The starting design is a 119-residue nanobody that sits across helices and a neighboring loop of its target, a ParB/Sulfiredoxin domain-containing protein. The structures here are computed, and every binding effect is a prediction rather than a measurement.

Target: MKIKPWIEPKDQMSHIGRHQWSVPRLFELSKDLPVMEVPLAHLNVWHNYNKLTMRELVMHIKAIEAADLAMPIILDEDGEIMDGRHRIMKCMWKGLPTIKAVRFDENPSPCRVDEA

Starting nanobody: EVQLVESGGGLVQPGRSLTLSCAASGFTVRYFFMGWYRQAPGKQRELVAAILFNMLADADSVKGRFTISRDNAKNSIYLQMNSLRPEDTALYYCARAVPTEDDKFIYYWGQGTQVTVSS

Structure prediction before any mutation:
Amino acid sequence: MKIKPWIEPKDQMSHIGRHQWSVPRLFELSKDLPVMEVPLAHLNVWHNYNKLTMRELVMHIKAIEAADLAMPIILDEDGEIMDGRHRIMKCMWKGLPTIKAVRFDENPSPCRVDEA
Amino acid sequence: EVQLVESGGGLVQPGRSLTLSCAASGFTVRYFFMGWYRQAPGKQRELVAAILFNMLADADSVKGRFTISRDNAKNSIYLQMNSLRPEDTALYYCARAVPTEDDKFIYYWGQGTQVTVSS
């Protein structure tokens, strides 16, 4: 059985609708945006259940534990999450009510657009 | 106060099914790492199924036979156990795990519910 490999942070892509962005590029483009505190209740983190192997679940647990809450999450122009789901999960685990975020006023051009 | 109350255990014949329930209070199950653990006499407690947010898994020892689920409206988690075997006989615990600053977990346990699989 093949196990889905863990993606290095430098290779991560953000996917909203048909648009994809390189996460390192989003980080660079968001550096000067104002940081705000966003209530966790306002964030839509997941939609459907995802059945994993226990090994895959453990890898996500490690990623959540290692998440750096000093790093703001990145929101798109509509408030959708472009990056930072593990940081949001860490805040939920710790019972924190808000998380640091930056938000684009206008989304940057996507690196890739999926077929319709 | 955090409380976890298991129910649904009992004596069943091999090959049959049981559903365990865990009612939680004092916190919202939706946001925490929740698991079903079991401990047979003389053995260490082992994780058999887990759920975290929208991610769920079962252990290799019970793969395909046990399924964890969560009902957010009832603030409860469940364990569906199918094709039960005598080696599944154990005290089953519901648990919440919370990470600490030391990269360890604090576990909150229920009282356990006994499952006995025997002819």

Numbering is sequential along each chain and follows no antibody scheme. The binder's CDR2 lays Leu52, Phe53 and Met55 against a largely hydrophobic target surface that includes Trp46, Leu57, Ile61, Met89 and Trp93. Binder Asn54 and Leu56 pair backbone to backbone with the target loop, while CDR1 and CDR3 add flanking contacts. Mutations always refer to the binder, and each candidate is built on and compared with the parent sequence, the best design so far.

The first candidate is L52Q+N54D+A59F. Binder Leu52 rests on target Leu57, Ile61 and Trp93, binder Asn54 hydrogen-bonds to the backbone of target Asn48 and Asn50, and binder Ala59 grazes target Met54. With these mutations, we see far looser predicted binding. No reliable pose emerges, though polar glutamine plausibly suits the hydrophobic patch poorly.

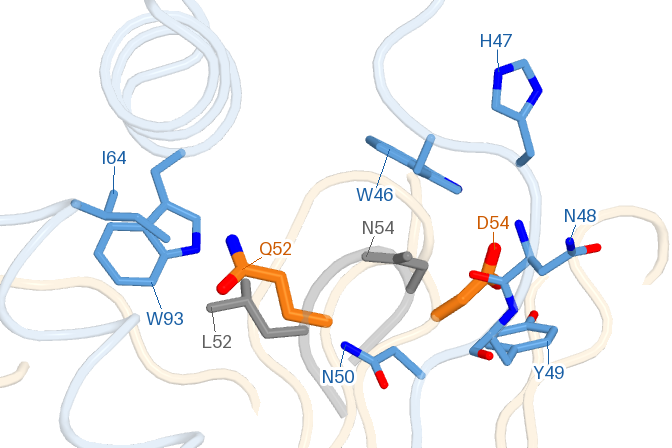
L52Q and N54D overlaid on the parent pose, with old side chains gray, new ones orange, and target residues, including Trp46, Asn48 and Trp93, blue. Only one of the repeated predictions is pictured each time, with dashes for its possible hydrogen bonds; the text follows the consensus of the predictions, so the two can differ.

L52W+L56D+P99R changes the same leucine, along with binder Leu56, which lies against target Tyr49 and Lys51, and binder Pro99, against target Trp93. Per the model, binding moves sharply downward. The binder cannot be placed with confidence; extra bulk and two new charges could each disturb the packing.

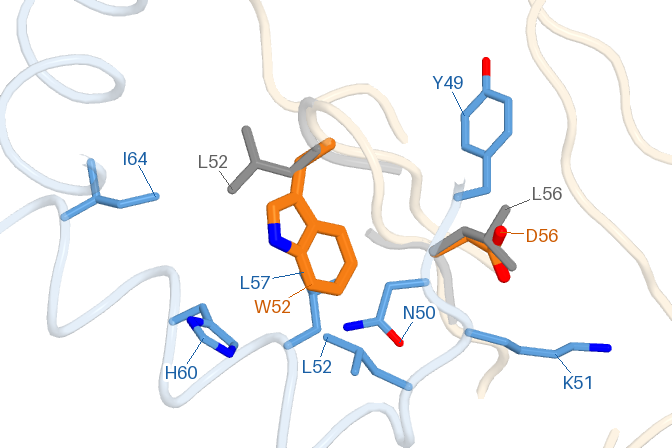
L52W and L56D overlaid on the parent pose, near target Tyr49, Lys51 and Leu57.

Y31L+F33H+N54S replaces the aromatic rings touching target Met92 and Ile61, plus the loop-binding asparagine. Binding-wise, this candidate is predicted to be severely impaired. With no dependable pose, the loss cannot be traced to any one contact.

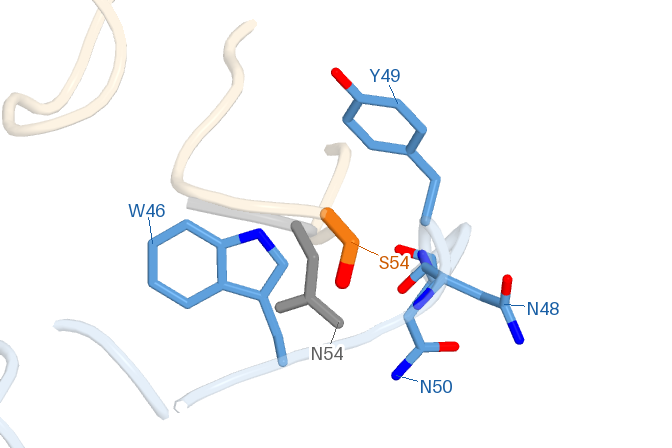
N54S overlaid on the parent pose, beside target Trp46, Asn48, Tyr49 and Asn50.

R30Y+M55Y alters an arginine lying on target Trp46 and a methionine nestled among target Leu52, Leu57, His60 and Met89. The pair has essentially no effect on predicted binding and is not kept. Binder Tyr30 only skims the target, while Tyr55 retains the methionine's partners, reaches target Trp46 and hydrogen-bonds to target His60. This pocket apparently has room for a ring.

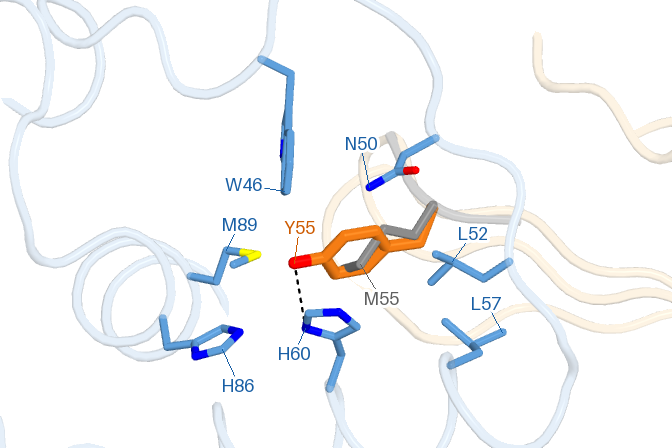
M55Y among target Trp46, Leu52, Leu57, His60 and Met89.

A50Y+F53V+A57D changes two alanines near target Met54 and Leu57, and the phenylalanine covering target Trp46, Met89 and Met92. It probably impairs binding heavily, according to the model. The pose is uncertain, but crowding, a lost ring and a charge against nonpolar side chains are all plausible costs.

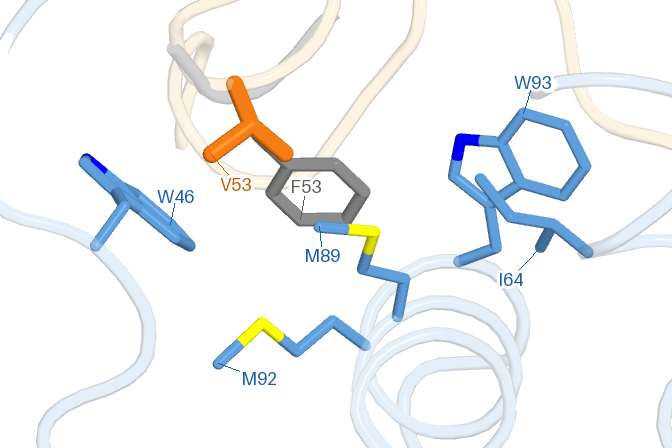
F53V overlaid on the parent pose, facing target Trp46, Met89 and Met92.

R30S+N54D+M55L revisits the arginine on target Trp46, the loop-binding asparagine and the pocket methionine. If we introduce it, we see looser predicted binding. Binder Ser30 hardly reaches the target, and Asp54 trades the bond to target Asn48 for another to Asn50. Binder Leu55 misses target Met89, suggesting that a shorter, branched side chain fills the pocket less well.

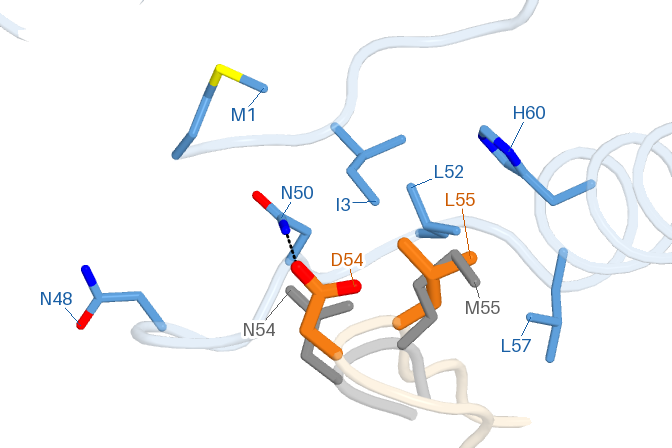
N54D and M55L near target Asn48, Asn50, Leu52 and His60.

R30W+N54V+A57I replaces the same arginine and asparagine, and the alanine set against target Met54 and Leu57. Modeled binding falls far below that of the parent sequence. There is no trustworthy pose, but valine cannot form side-chain hydrogen bonds, and isoleucine may be too large for the alanine's place.

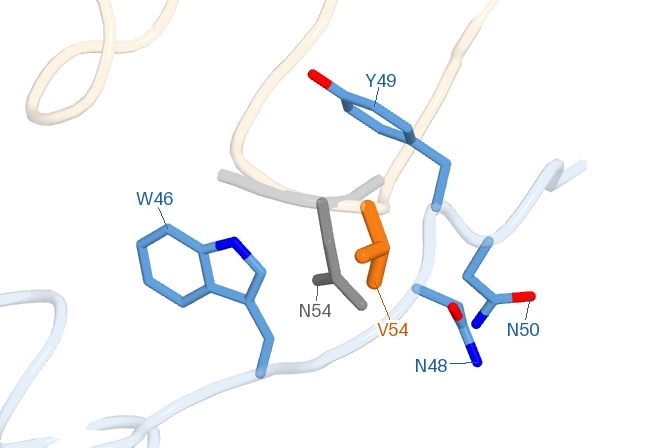
N54V overlaid on the parent pose, beside target Trp46, Asn48 and Tyr49.

R30H+F32M+P99T changes the arginine on target Trp46, a phenylalanine brushing target Met92 and Trp93, and the proline on that same Trp93. In predicted binding, the candidate is about unchanged. Binder His30 and Met32 make no lasting contact, while Thr99 still meets target Trp93, so the two original CDR1 side chains seem to contribute little.

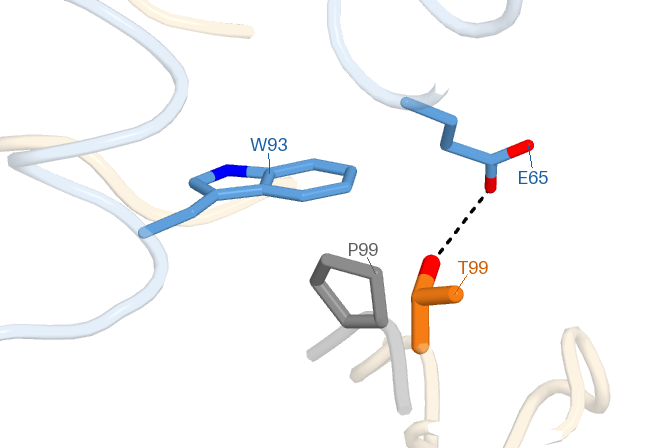
P99T beside target Glu65 and Trp93.

N54D+A57G+P99L mutates the loop-binding asparagine, the alanine on target Met54 and Leu57, and the proline on target Trp93. It leaves computed binding about level and is not carried forward. Binder Asp54 loses target Asn48 and Tyr49, and Gly57 makes only faint contact. Binder Leu99, however, spans target Lys90, Trp93 and Lys94, and CDR3 gains backbone hydrogen bonds. Gains and losses may cancel.

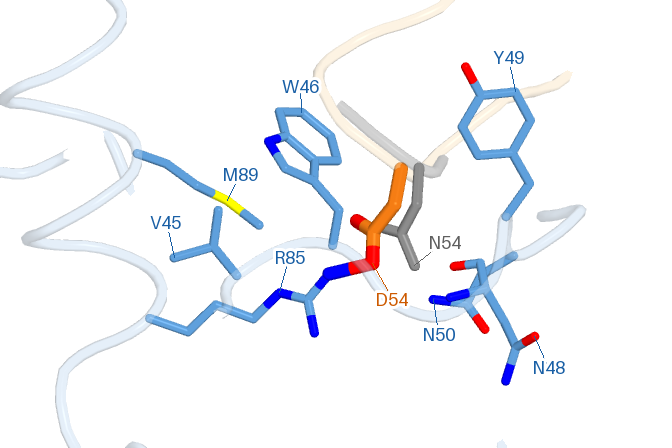
N54D with target Trp46, Asn48, Tyr49 and Asn50.

F32K+N54V replaces the phenylalanine at the edge of target Met92 and Trp93, and the asparagine on the target loop. The model says it probably impairs binding. Binder Lys32 finds no steady partner, Val54 keeps only target Trp46, and binder Leu56 slips off target Lys51. A weaker hold on the loop is the likely reason.

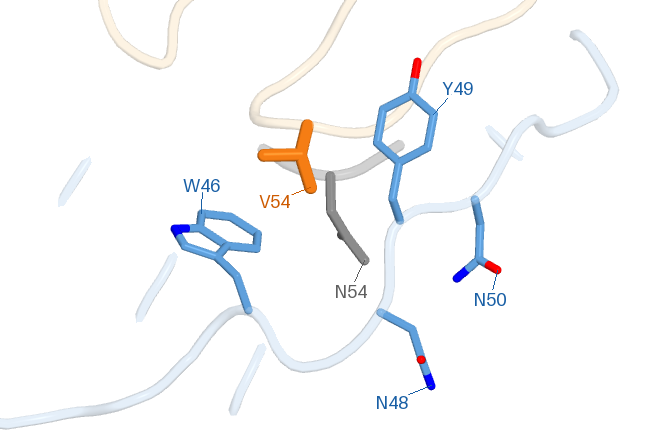
N54V next to target Trp46, Asn48, Tyr49 and Asn50.

R30H+L56F+P99L changes the arginine on target Trp46, the leucine on target Tyr49 and Lys51, and the proline on target Trp93. With these in place we see far tighter predicted binding, and the candidate becomes the parent sequence. Binder His30 is marginal, while Phe56 keeps the backbone pairing and adds packing on target Asn50. Binder Leu99 again spans target Lys90, Trp93 and Lys94, binder Ala97 and Glu101 form backbone hydrogen bonds to target Trp93 and Lys94 respectively, and binder Phe53 reaches that tryptophan too. The same helix contacts appeared with P99L earlier, suggesting that leucine seats CDR3 better, though its effect is not isolated.

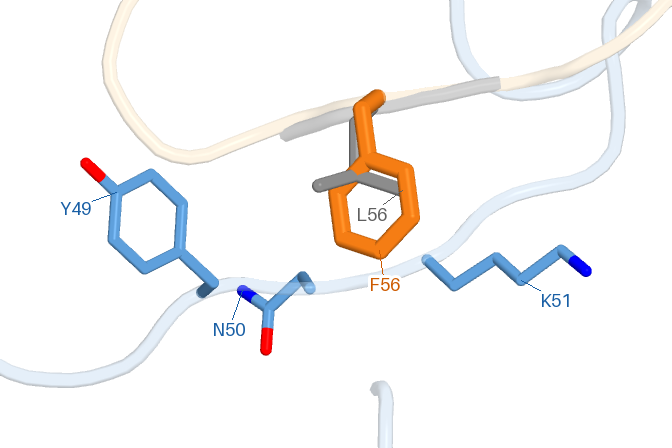
L56F against target Tyr49, Asn50 and Lys51.

F53I+M55E+T100D alters the ring on target Trp46, Met89, Met92 and Trp93, the pocket methionine, and a threonine just reaching target Lys94. Per the model, binding drops steeply. The pose shifts: binder Ile53 loses target Trp93, binder Glu55 retains only target Leu52, and binder Asp100 stays peripheral. Hydrogen bonds to target Asn48, Trp93 and Lys94 disappear. A carboxylate is costly to bury and may be especially unwelcome in the pocket.

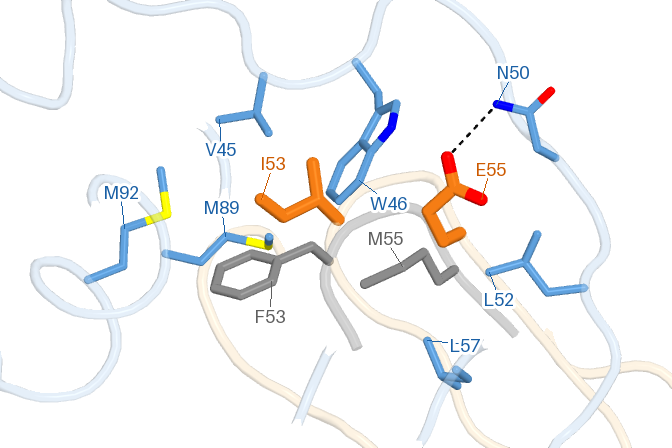
F53I and M55E near target Trp46, Leu52, Met89 and Met92.

F56L+F105L trims the ring on target Tyr49, Asn50 and Lys51, and another on target Ile61, Glu65 and Trp93. Binding-wise, the modeled candidate is about unchanged, so the parent sequence stays. Packing on target Asn50 and Ile61 goes, but the backbone pairing survives. Leucine seems adequate at both sites, which points toward P99L as a major part of the earlier gain.

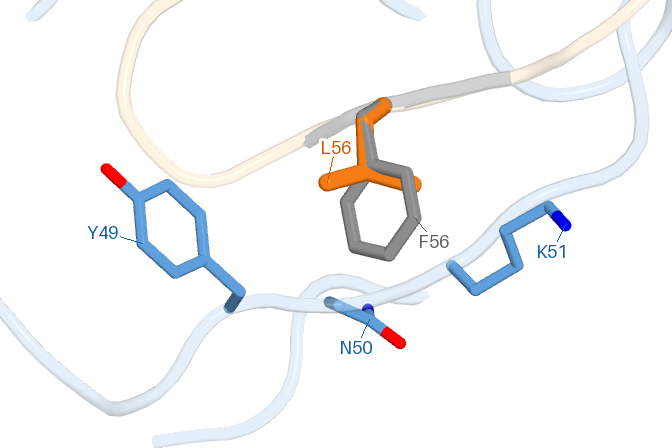
F56L against target Tyr49, Asn50 and Lys51.

N54D+M55L changes the asparagine bonded to target Asn48 and Asn50, and the methionine reaching target Met89. The pair greatly weakens predicted binding. Binder Asp54 loses the Asn48 bond, binder Leu55 touches target Ile3 instead of Met89, and binder Phe53 leaves target Trp93. A new backbone bond from binder Thr100 to target Lys94 apparently cannot offset the disturbed CDR2 fit.

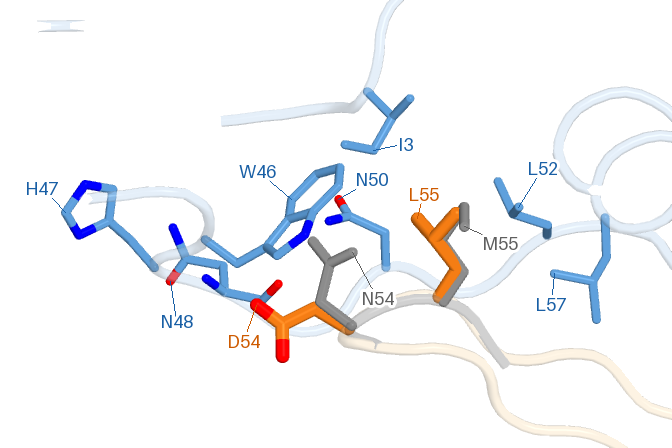
N54D and M55L with target Ile3, Trp46, Asn48 and Leu57.

H30G+L52M+F56E replaces a histidine grazing target Trp46, the leucine on target Ile61 and Trp93, and the ring along the target loop. Binding is probably impaired, going by the model. Binder Gly30 has no stable contact, Met52 exchanges target Ile61 for Ile64, and binder Phe53 loses target Trp93. Binder Glu56 gives up target Tyr49 and the backbone bond to Asn50, so frayed loop pairing may contribute.

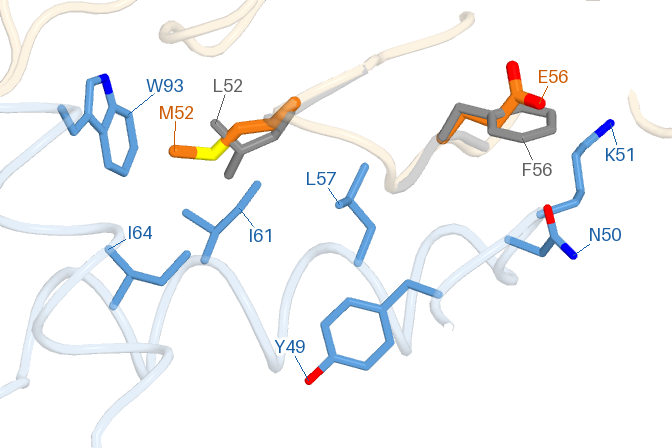
F56E and L52M near target Tyr49, Lys51, Ile64 and Trp93.

F53S+N54G+F105L shrinks the central CDR2 ring spanning target Trp46 and Trp93, the loop-binding asparagine, and the ring on target Ile61, Glu65 and Trp93. If we introduce it, we see far looser computed binding. Binder Ser53 scarcely meets the target, Gly54 keeps only its backbone bond, and Leu105 holds only target Trp93. Binder Leu99 swaps target Lys94 for Glu65. Since F105L was tolerated earlier, lost CDR2 packing is the likelier cause.

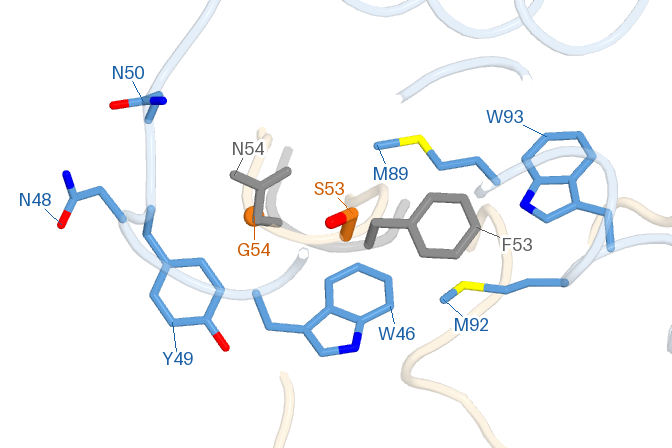
F53S and N54G facing target Trp46, Asn50, Met89 and Met92.

H30R+F32G changes the histidine at the fringe of target Trp46 and a phenylalanine that now leans on target Trp93. Per the model, binding moves upward, and this becomes the parent sequence. Binder Arg30 has no steady contact, and Gly32 only brushes the tryptophan. Target Leu57 gains binder Phe33, Ala50 and Leu52 as partners while losing binder Met55. The mutated residues' own contacts do not explain the gain; removing the ring may let neighbors settle closer.

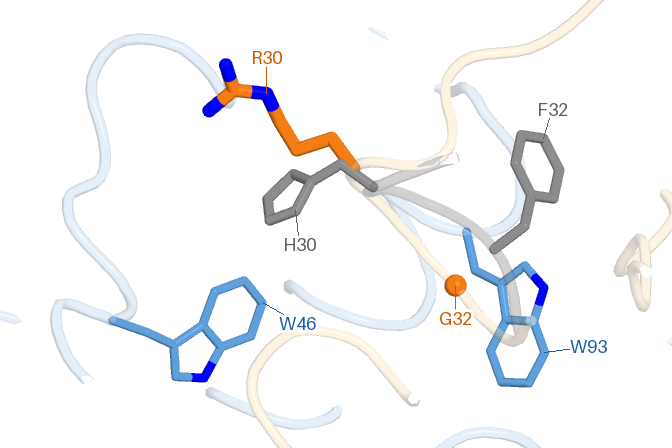
H30R and F32G near target Trp46 and Trp93.

N54D+F105L mutates the asparagine bonded to target Asn48 and Asn50, and the ring on target Ile61, Glu65 and Trp93. Predicted binding is about unchanged, and the parent sequence stands. Binder Asp54 loses the Asn48 bond but keeps its packing and backbone pairing. Binder Leu105 loses target Ile61, and binder Glu101 its bond to target Lys94. Aspartate thus looks tolerable beside binder Met55, hinting that the N54D+M55L losses involve the leucine or the combination.

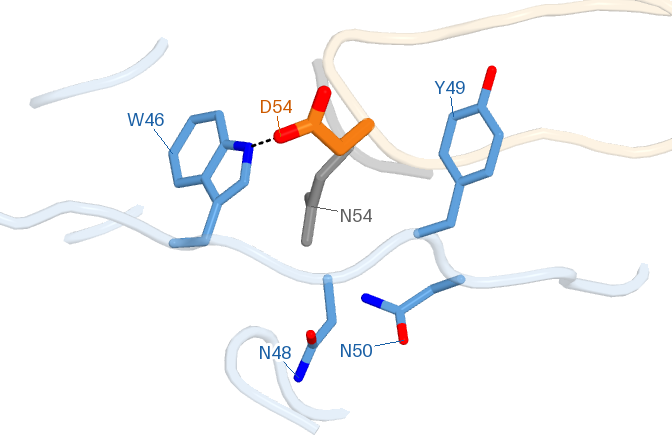
N54D beside target Trp46, Asn48, Tyr49 and Asn50.

The best design overall carries F32G+L56F+P99L, with position 30 back at arginine. It has a confidently modeled interface and is predicted to bind far better than the start.

Final nanobody: EVQLVESGGGLVQPGRSLTLSCAASGFTVRYGFMGWYRQAPGKQRELVAAILFNMFADADSVKGRFTISRDNAKNSIYLQMNSLRPEDTALYYCARAVLTEDDKFIYYWGQGTQVTVSS

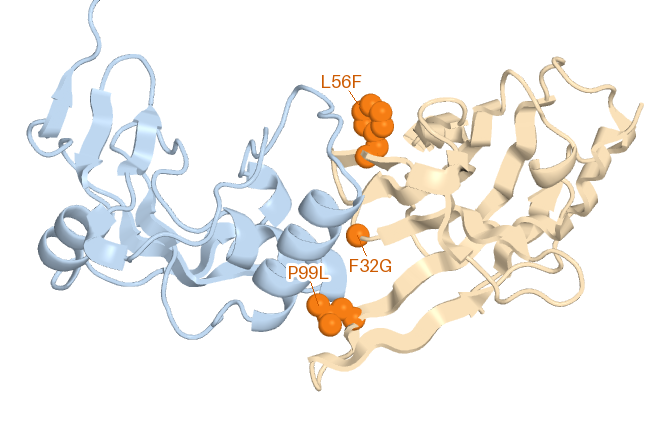
The whole final complex, with the target pale blue, the binder pale orange, and side chains that differ from the start as orange spheres.

The predictions favor a binder whose CDR2 both covers the hydrophobic target surface and pairs with the loop backbone at target Asn50 and Leu52. On the binder, that means leucine at 52, phenylalanine at 53, and a side chain at 55 that reaches target Met89, either methionine or tyrosine. Binder position 54 suits asparagine, with aspartate tolerated in some settings, and 56 suits phenylalanine or leucine.

Around this core, the model favors binder Leu99 against target Lys90, Trp93 and Lys94, and accepts phenylalanine or leucine at 105. The best design keeps aromatic residues at 31 and 33, has alanines at 50 and 57, and uses glycine at 32, while position 30 appears permissive. The changes to avoid, each seen only alongside other mutations, are acidic residues at 55 to 57, smaller side chains at 53, glutamine or tryptophan at 52, valine, serine or glycine at 54, and leucine at 55 next to Asp54.